# Reading a minibinder interface on a recombinase domain

The starting design is a 69-residue minibinder that lays its strands against a strand and a helix of its target, a resolvase/invertase-type recombinase catalytic domain-containing protein. Nothing here is measured: all structures and binding effects are model predictions.

Target sequence: MDDEVITEQRPVAFPKVFGYLRYAAGGPARHAALVDCLAEYCRQHELTLCGVFTDRQAAMAVHSPAFVGLLDALELPDTYSAVVPALSHLGPKRLVPERMRQIAEKGTRLIVIRSTGMSAPPTRSGHAKPHHHPGGA

Starting binder: MIEVEVTAPVGSVAYLFLTDDSVIQVDFEGDDTETVEVPEDAFDPRRRYNYVIADDGRVRRYPAPVRRV

Binder Val23 hydrogen-bonds backbone to backbone with target Cys50, while binder Tyr15 and Phe17 cover target Phe53 and the adjacent helix. Binder Asp21, Asp27 and Arg61 form salt bridges with target Lys16, Arg56 and Asp72, respectively.

Each variant changes the current lead, initially this design, and is compared with it.

## 1. D20S

Problem: Binder Asp20, in a loop, only grazes target Lys16. Is D20S favourable for binding?

Solution: No, it is predicted to be strongly unfavourable, and the lead stays. The variant has no reliable pose, which so faint a contact does not explain.

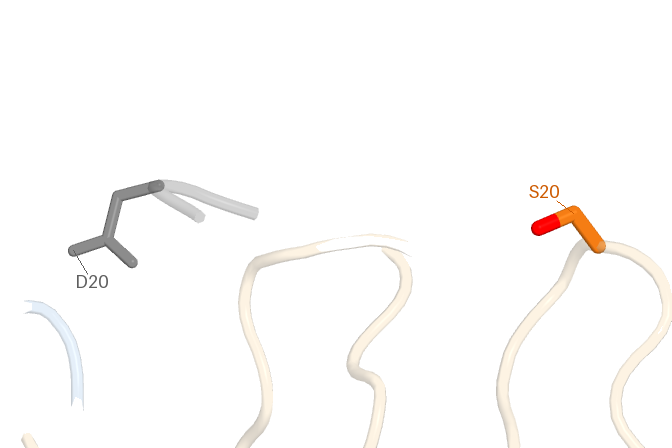
D20S overlaid on the earlier pose, with the old side chain gray, the new orange, and no target residue (blue in other close-ups) near enough to draw. Dashes in these pictures mark polar contacts in a single prediction; only those that persist from model to model count as bonds in the text.

## 2. Y15Q

Problem: Binder Tyr15, on strand 2, rests against target Phe53, Pro65 and Gly69 and hydrogen-bonds to the backbone of Pro65 and Ala66. What verdict would you give Y15Q?

Solution: Unfavourable; predicted binding falls sharply, so the lead stands. No dependable pose emerges. Flexible, polar glutamine probably cannot replace a flat ring on this nonpolar patch.

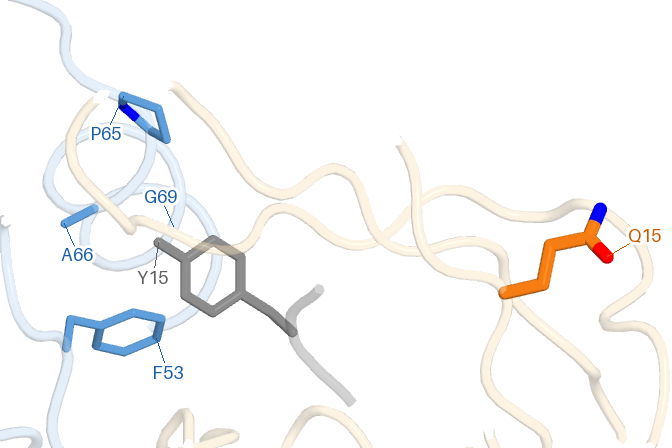
Y15Q overlaid on the earlier pose, with target Phe53, Pro65, Ala66 and Gly69.

## 3. Y15F/F17Y/S22T

Problem: Binder Tyr15 sits as above, Phe17 on the same strand touches target Phe53, Asp72, Ala73 and Leu76, and Ser22 on strand 3 brushes target Cys50. Would you regret ordering Y15F/F17Y/S22T?

Solution: No, predicted binding improves, and this becomes the current lead. Phe15 keeps the ring packing without the hydrogen bonds. Tyr17 bonds to target Gly69's backbone and touches Ala73 and Leu76. Thr22 settles against target Cys50, while binder Val23 leaves target Gly51. No single change can take the credit.

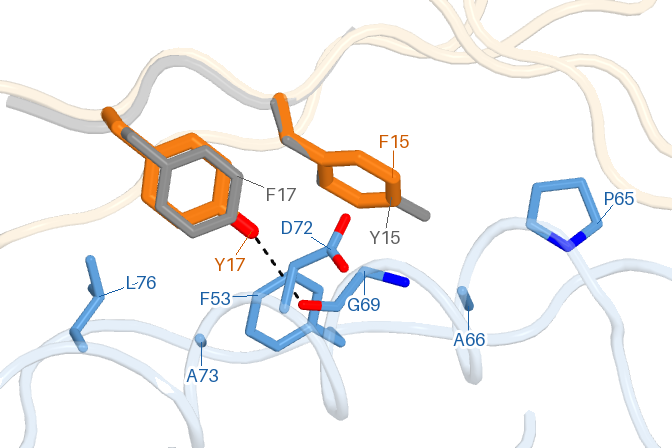
Y15F and F17Y with target Phe53, Pro65, Gly69, Asp72, Ala73 and Leu76.

## 4. F15Y/A54F/R61P

Problem: Binder Phe15 covers target Phe53, Pro65 and Gly69, Ala54 on strand 5 touches target Pro65, and Arg61 on strand 6 pairs with target Asp72. Is F15Y/A54F/R61P favourable?

Solution: No, the prediction is far worse, and the lead is kept. Tyr15 touches target Phe53 and Pro65 and bonds to Ala66's backbone, but Phe54 and Pro61 make no lasting contact. Neighbouring contacts shift, with binder Tyr51 reaching target Asp72. Bulk at 54, the lost salt bridge or a strand-disrupting proline could each contribute.

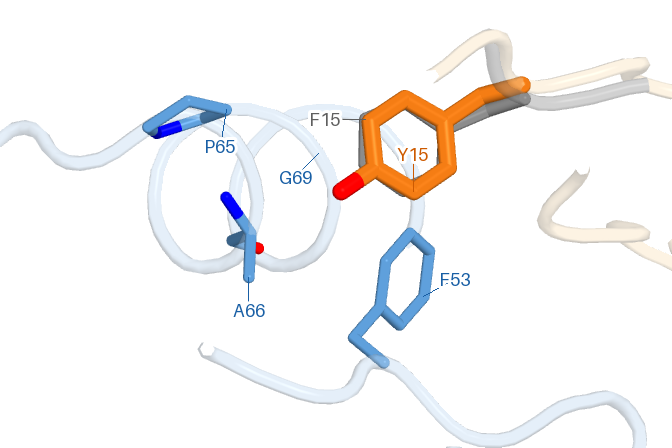
F15Y with target Phe53, Pro65, Ala66 and Gly69.

## 5. V52A

Problem: Binder Val52, on strand 5, leans on target Pro65. What is your verdict on V52A?

Solution: Unfavourable; computed binding drops steeply, and the change is discarded. Ala52 has no steady contact, and binder Phe15 and Val59 lose target Pro65 and His63, respectively. A methyl group seems too short to reach the helix.

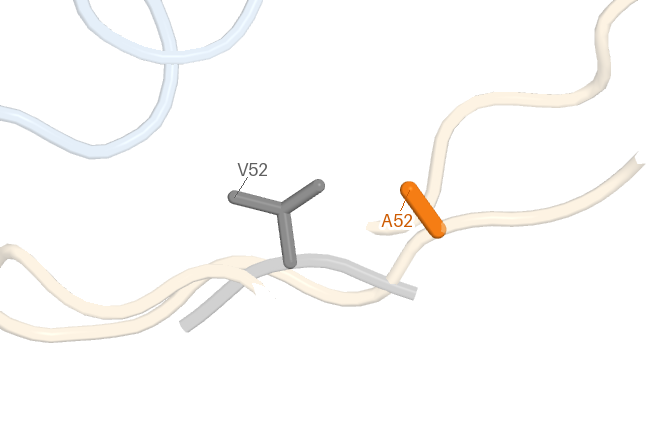
V52A with the old binder overlaid on the new pose and no target residue near enough to draw.

## 6. A54I

Problem: Binder Ala54 also meets target Pro65. Would ordering A54I be cause for regret?

Solution: Probably; predicted binding gets much worse, so Ala54 stays. Ile54 reaches target Pro65 and Val68, but binder Val52 loses Pro65, and binder Val59 loses target His63 and Val68. The branched side chain may wedge its neighbours away.

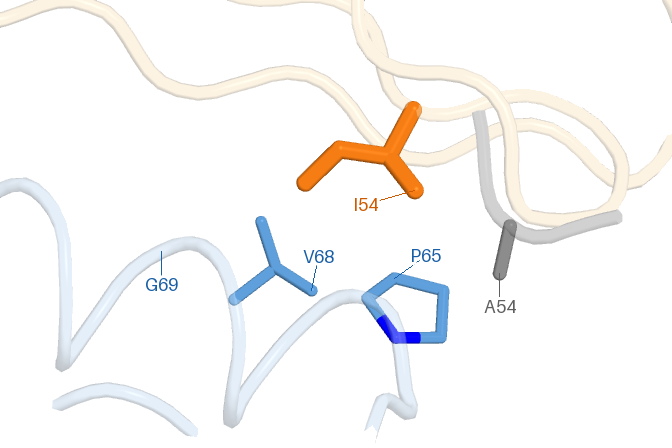
A54I with the old binder overlaid on the new pose, beside target Pro65, Val68 and Gly69.

## 7. Y17F

Problem: Binder Tyr17 bonds to target Gly69's backbone and touches Ala73 and Leu76. Could you say whether Y17F is favourable?

Solution: Yes, it is predicted to be favourable and becomes the current lead. Phe17 lies against target Asp72, Ala73 and Leu76. Tyrosine's hydroxyl, at the tip of a long ring, may fit poorly here despite its hydrogen bond. Variant 3's gain therefore likely comes from Y15F, S22T or both.

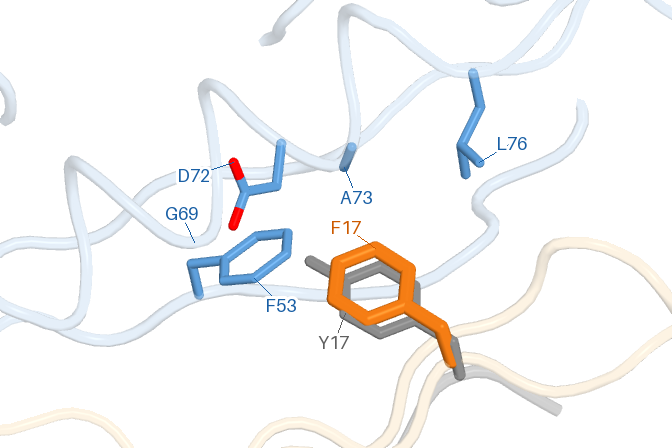
Y17F with target Phe53, Gly69, Asp72, Ala73 and Leu76.

## 8. Q25R

Problem: Binder Gln25, on strand 3, hydrogen-bonds to target Thr54's backbone. How would you judge Q25R?

Solution: Unfavourable; modelled binding falls a long way, and Gln25 stays. The variant finds no trustworthy placement. Arginine may lose the amide's bonding geometry while bringing positive charge near target Arg56.

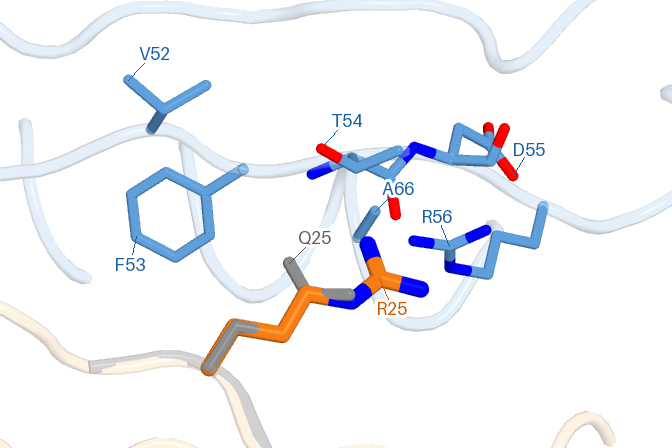
Q25R overlaid on the earlier pose, with target Phe53, Thr54, Asp55 and Arg56.

## 9. F17T

Problem: Binder Phe17 contacts target Asp72, Ala73 and Leu76. Is F17T an order you would regret?

Solution: Not really; predicted binding is about unchanged, and the lead stays. Thr17 touches only target Leu76, while binder Ala54 gains target Ser64. This position apparently needs no ring.

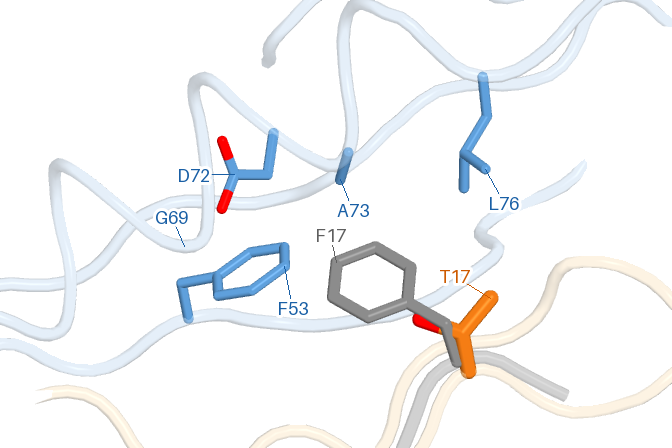
F17T with target Phe53, Gly69, Asp72, Ala73 and Leu76.

## 10. D21Y

Problem: Binder Asp21, on strand 3, forms a salt bridge with target Lys16. Does D21Y favour binding?

Solution: It is predicted to be neutral and is not adopted. Tyr21 spreads over target Lys16, Cys50, Leu76 and Asp78, bonding to Asp78's backbone, while binder Thr22 loses Cys50. The new packing may simply offset the losses.

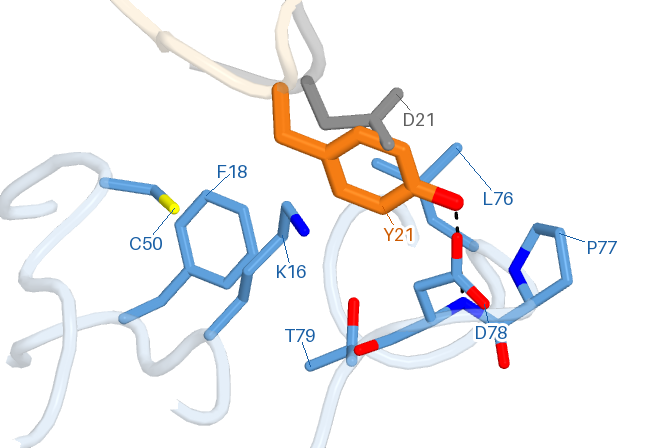
D21Y with target Lys16, Phe18, Cys50, Leu76 and Asp78.

## 11. D21E

Problem: Binder Asp21 still pairs with target Lys16. What verdict does D21E deserve?

Solution: Neutral; computed binding is roughly flat, so Asp21 remains. Glu21 keeps the salt bridge but approaches the like-charged target Asp78. This position seems tolerant of different sizes and charges.

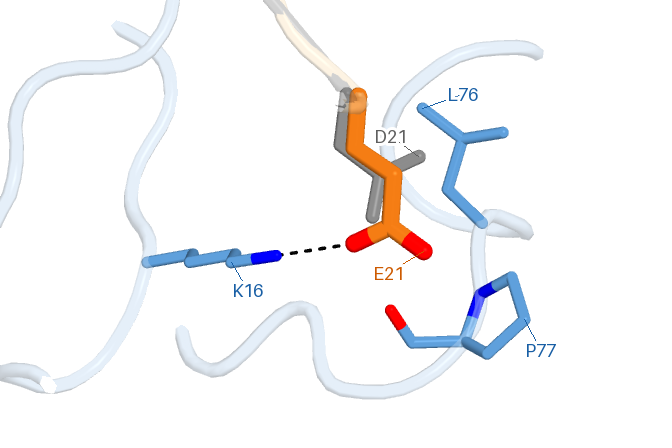
D21E with target Lys16, Leu76 and Pro77.

## 12. F17Y/D27E/E29H

Problem: Binder Phe17 touches target Asp72, Ala73 and Leu76. Binder Asp27, on strand 3, forms a salt bridge with target Arg56, which the binder's loop residue Glu29 here only skims. Would you regret F17Y/D27E/E29H?

Solution: Probably; predicted binding is far worse, and the lead holds. Tyr17 retains only target Ala73, Glu27 keeps the salt bridge, and His29 makes no stable contact. Tyr17 is a suspect given variant 7, but the other changes may contribute.

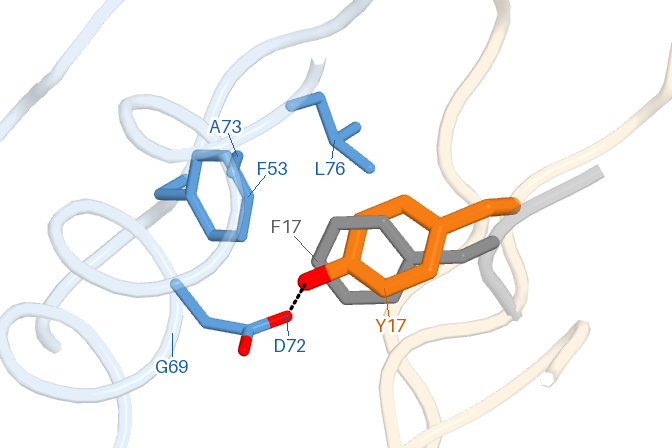
F17Y with target Phe53, Gly69, Asp72, Ala73 and Leu76.

## 13. V52Y

Problem: Binder Val52 touches only target Pro65. Is V52Y a favourable change?

Solution: Yes, predicted binding improves, making this the current lead. Tyr52 lies along target Pro65, Val68 and Gly69 and hydrogen-bonds to Asp72. Binder Val59 gains target Ser64 and Pro65, while binder Val13 loses Pro65. Reaching the helix with both packing and a hydrogen bond plausibly helps.

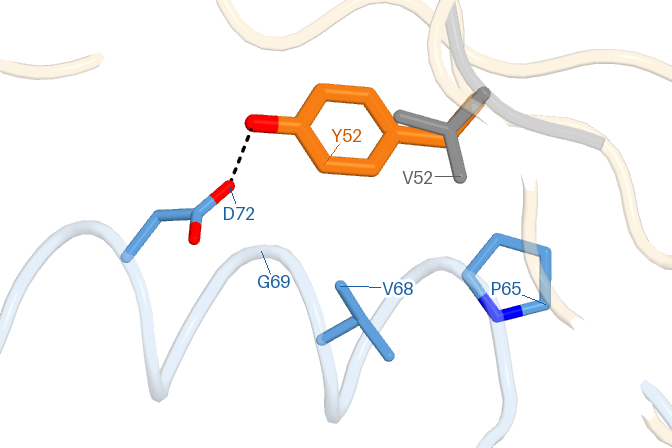
V52Y with target Pro65, Val68, Gly69 and Asp72.

## 14. D27K

Problem: Binder Asp27 forms a salt bridge with target Arg56. What verdict would you give D27K?

Solution: Unfavourable; predicted binding plunges, so Asp27 stays. The pose becomes uncertain, probably because reversing the charge turns attraction into repulsion.

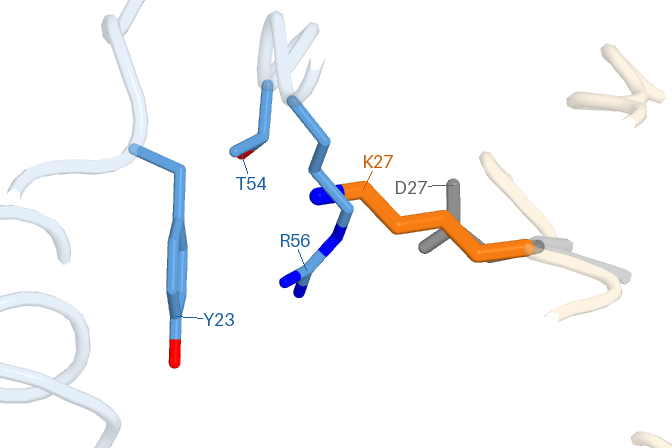
D27K overlaid on the earlier pose, with target Tyr23, Thr54 and Arg56.

## 15. Y51R

Problem: Binder Tyr51, on strand 5, has no persistent target contact. Might you regret ordering Y51R?

Solution: Not really; modelled binding stays about level, and the lead is kept. Arg51 makes no lasting contact either, which likely explains the tolerance.

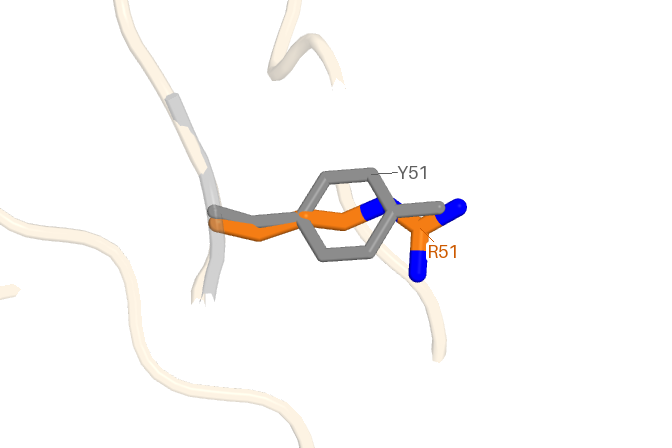
Y51R, with no target residue near enough to draw.

## 16. Y52N

Problem: Binder Tyr52 covers target Pro65, Val68 and Gly69 and bonds to Asp72. Is Y52N favourable?

Solution: It is predicted to be neutral, and Tyr52 remains. Asn52 touches target Pro65 and bonds to its backbone, while binder Val13 replaces Phe15 against that proline. Packing plus a hydrogen bond seems to serve even without a ring.

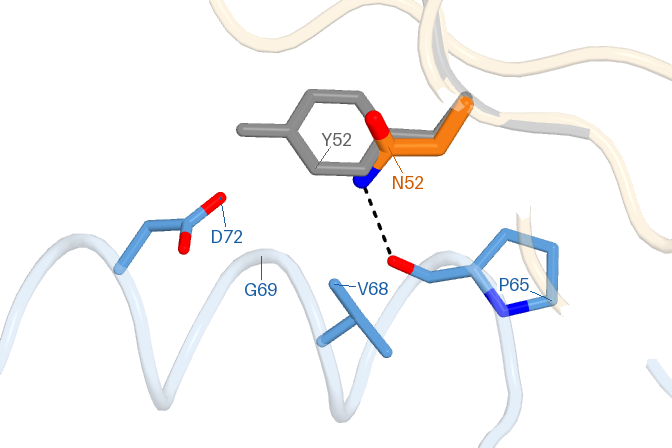
Y52N with target Pro65, Val68, Gly69 and Asp72.

## What this target wants

The best design is variant 13, which carries Y15F/S22T/V52Y relative to the start. It is predicted to bind far better than the starting design, with a confidently modelled interface.

Final binder: MIEVEVTAPVGSVAFLFLTDDTVIQVDFEGDDTETVEVPEDAFDPRRRYNYYIADDGRVRRYPAPVRRV

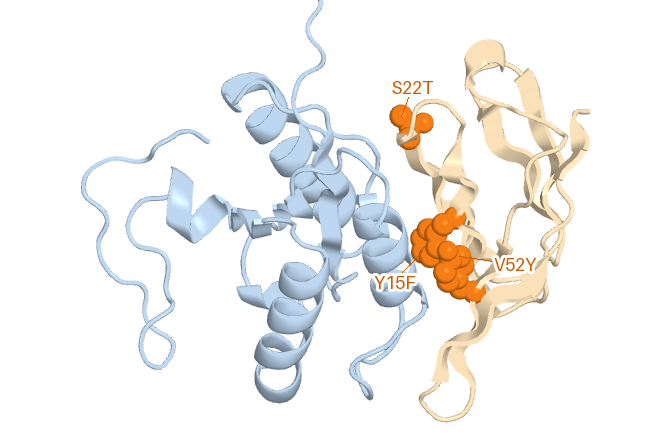
The final complex, with the target pale blue, the binder pale orange and side chains differing from the start as orange spheres.

Against target Phe53 and the helix around Pro65, the predictions favour an aromatic ring at binder position 15, a small residue at 54, and a side chain at 52 that both packs and hydrogen-bonds, such as tyrosine or asparagine. Position 17 accepts phenylalanine or threonine.

Along the target's strand and adjoining loops, they favour keeping binder Gln25 on Thr54's backbone and an acid at binder position 27 facing Arg56. Binder Thr22, Val23, Val59 and Arg61 also contact the target, but none is changed alone. Binder positions 21 and 51 tolerate the substitutions tried.

The predictions argue against glutamine at binder position 15, tyrosine at 17, positive charge at 25 or 27, alanine at 52 and bulk at 54. They also favour keeping binder Asp20, although its contacts do not show why.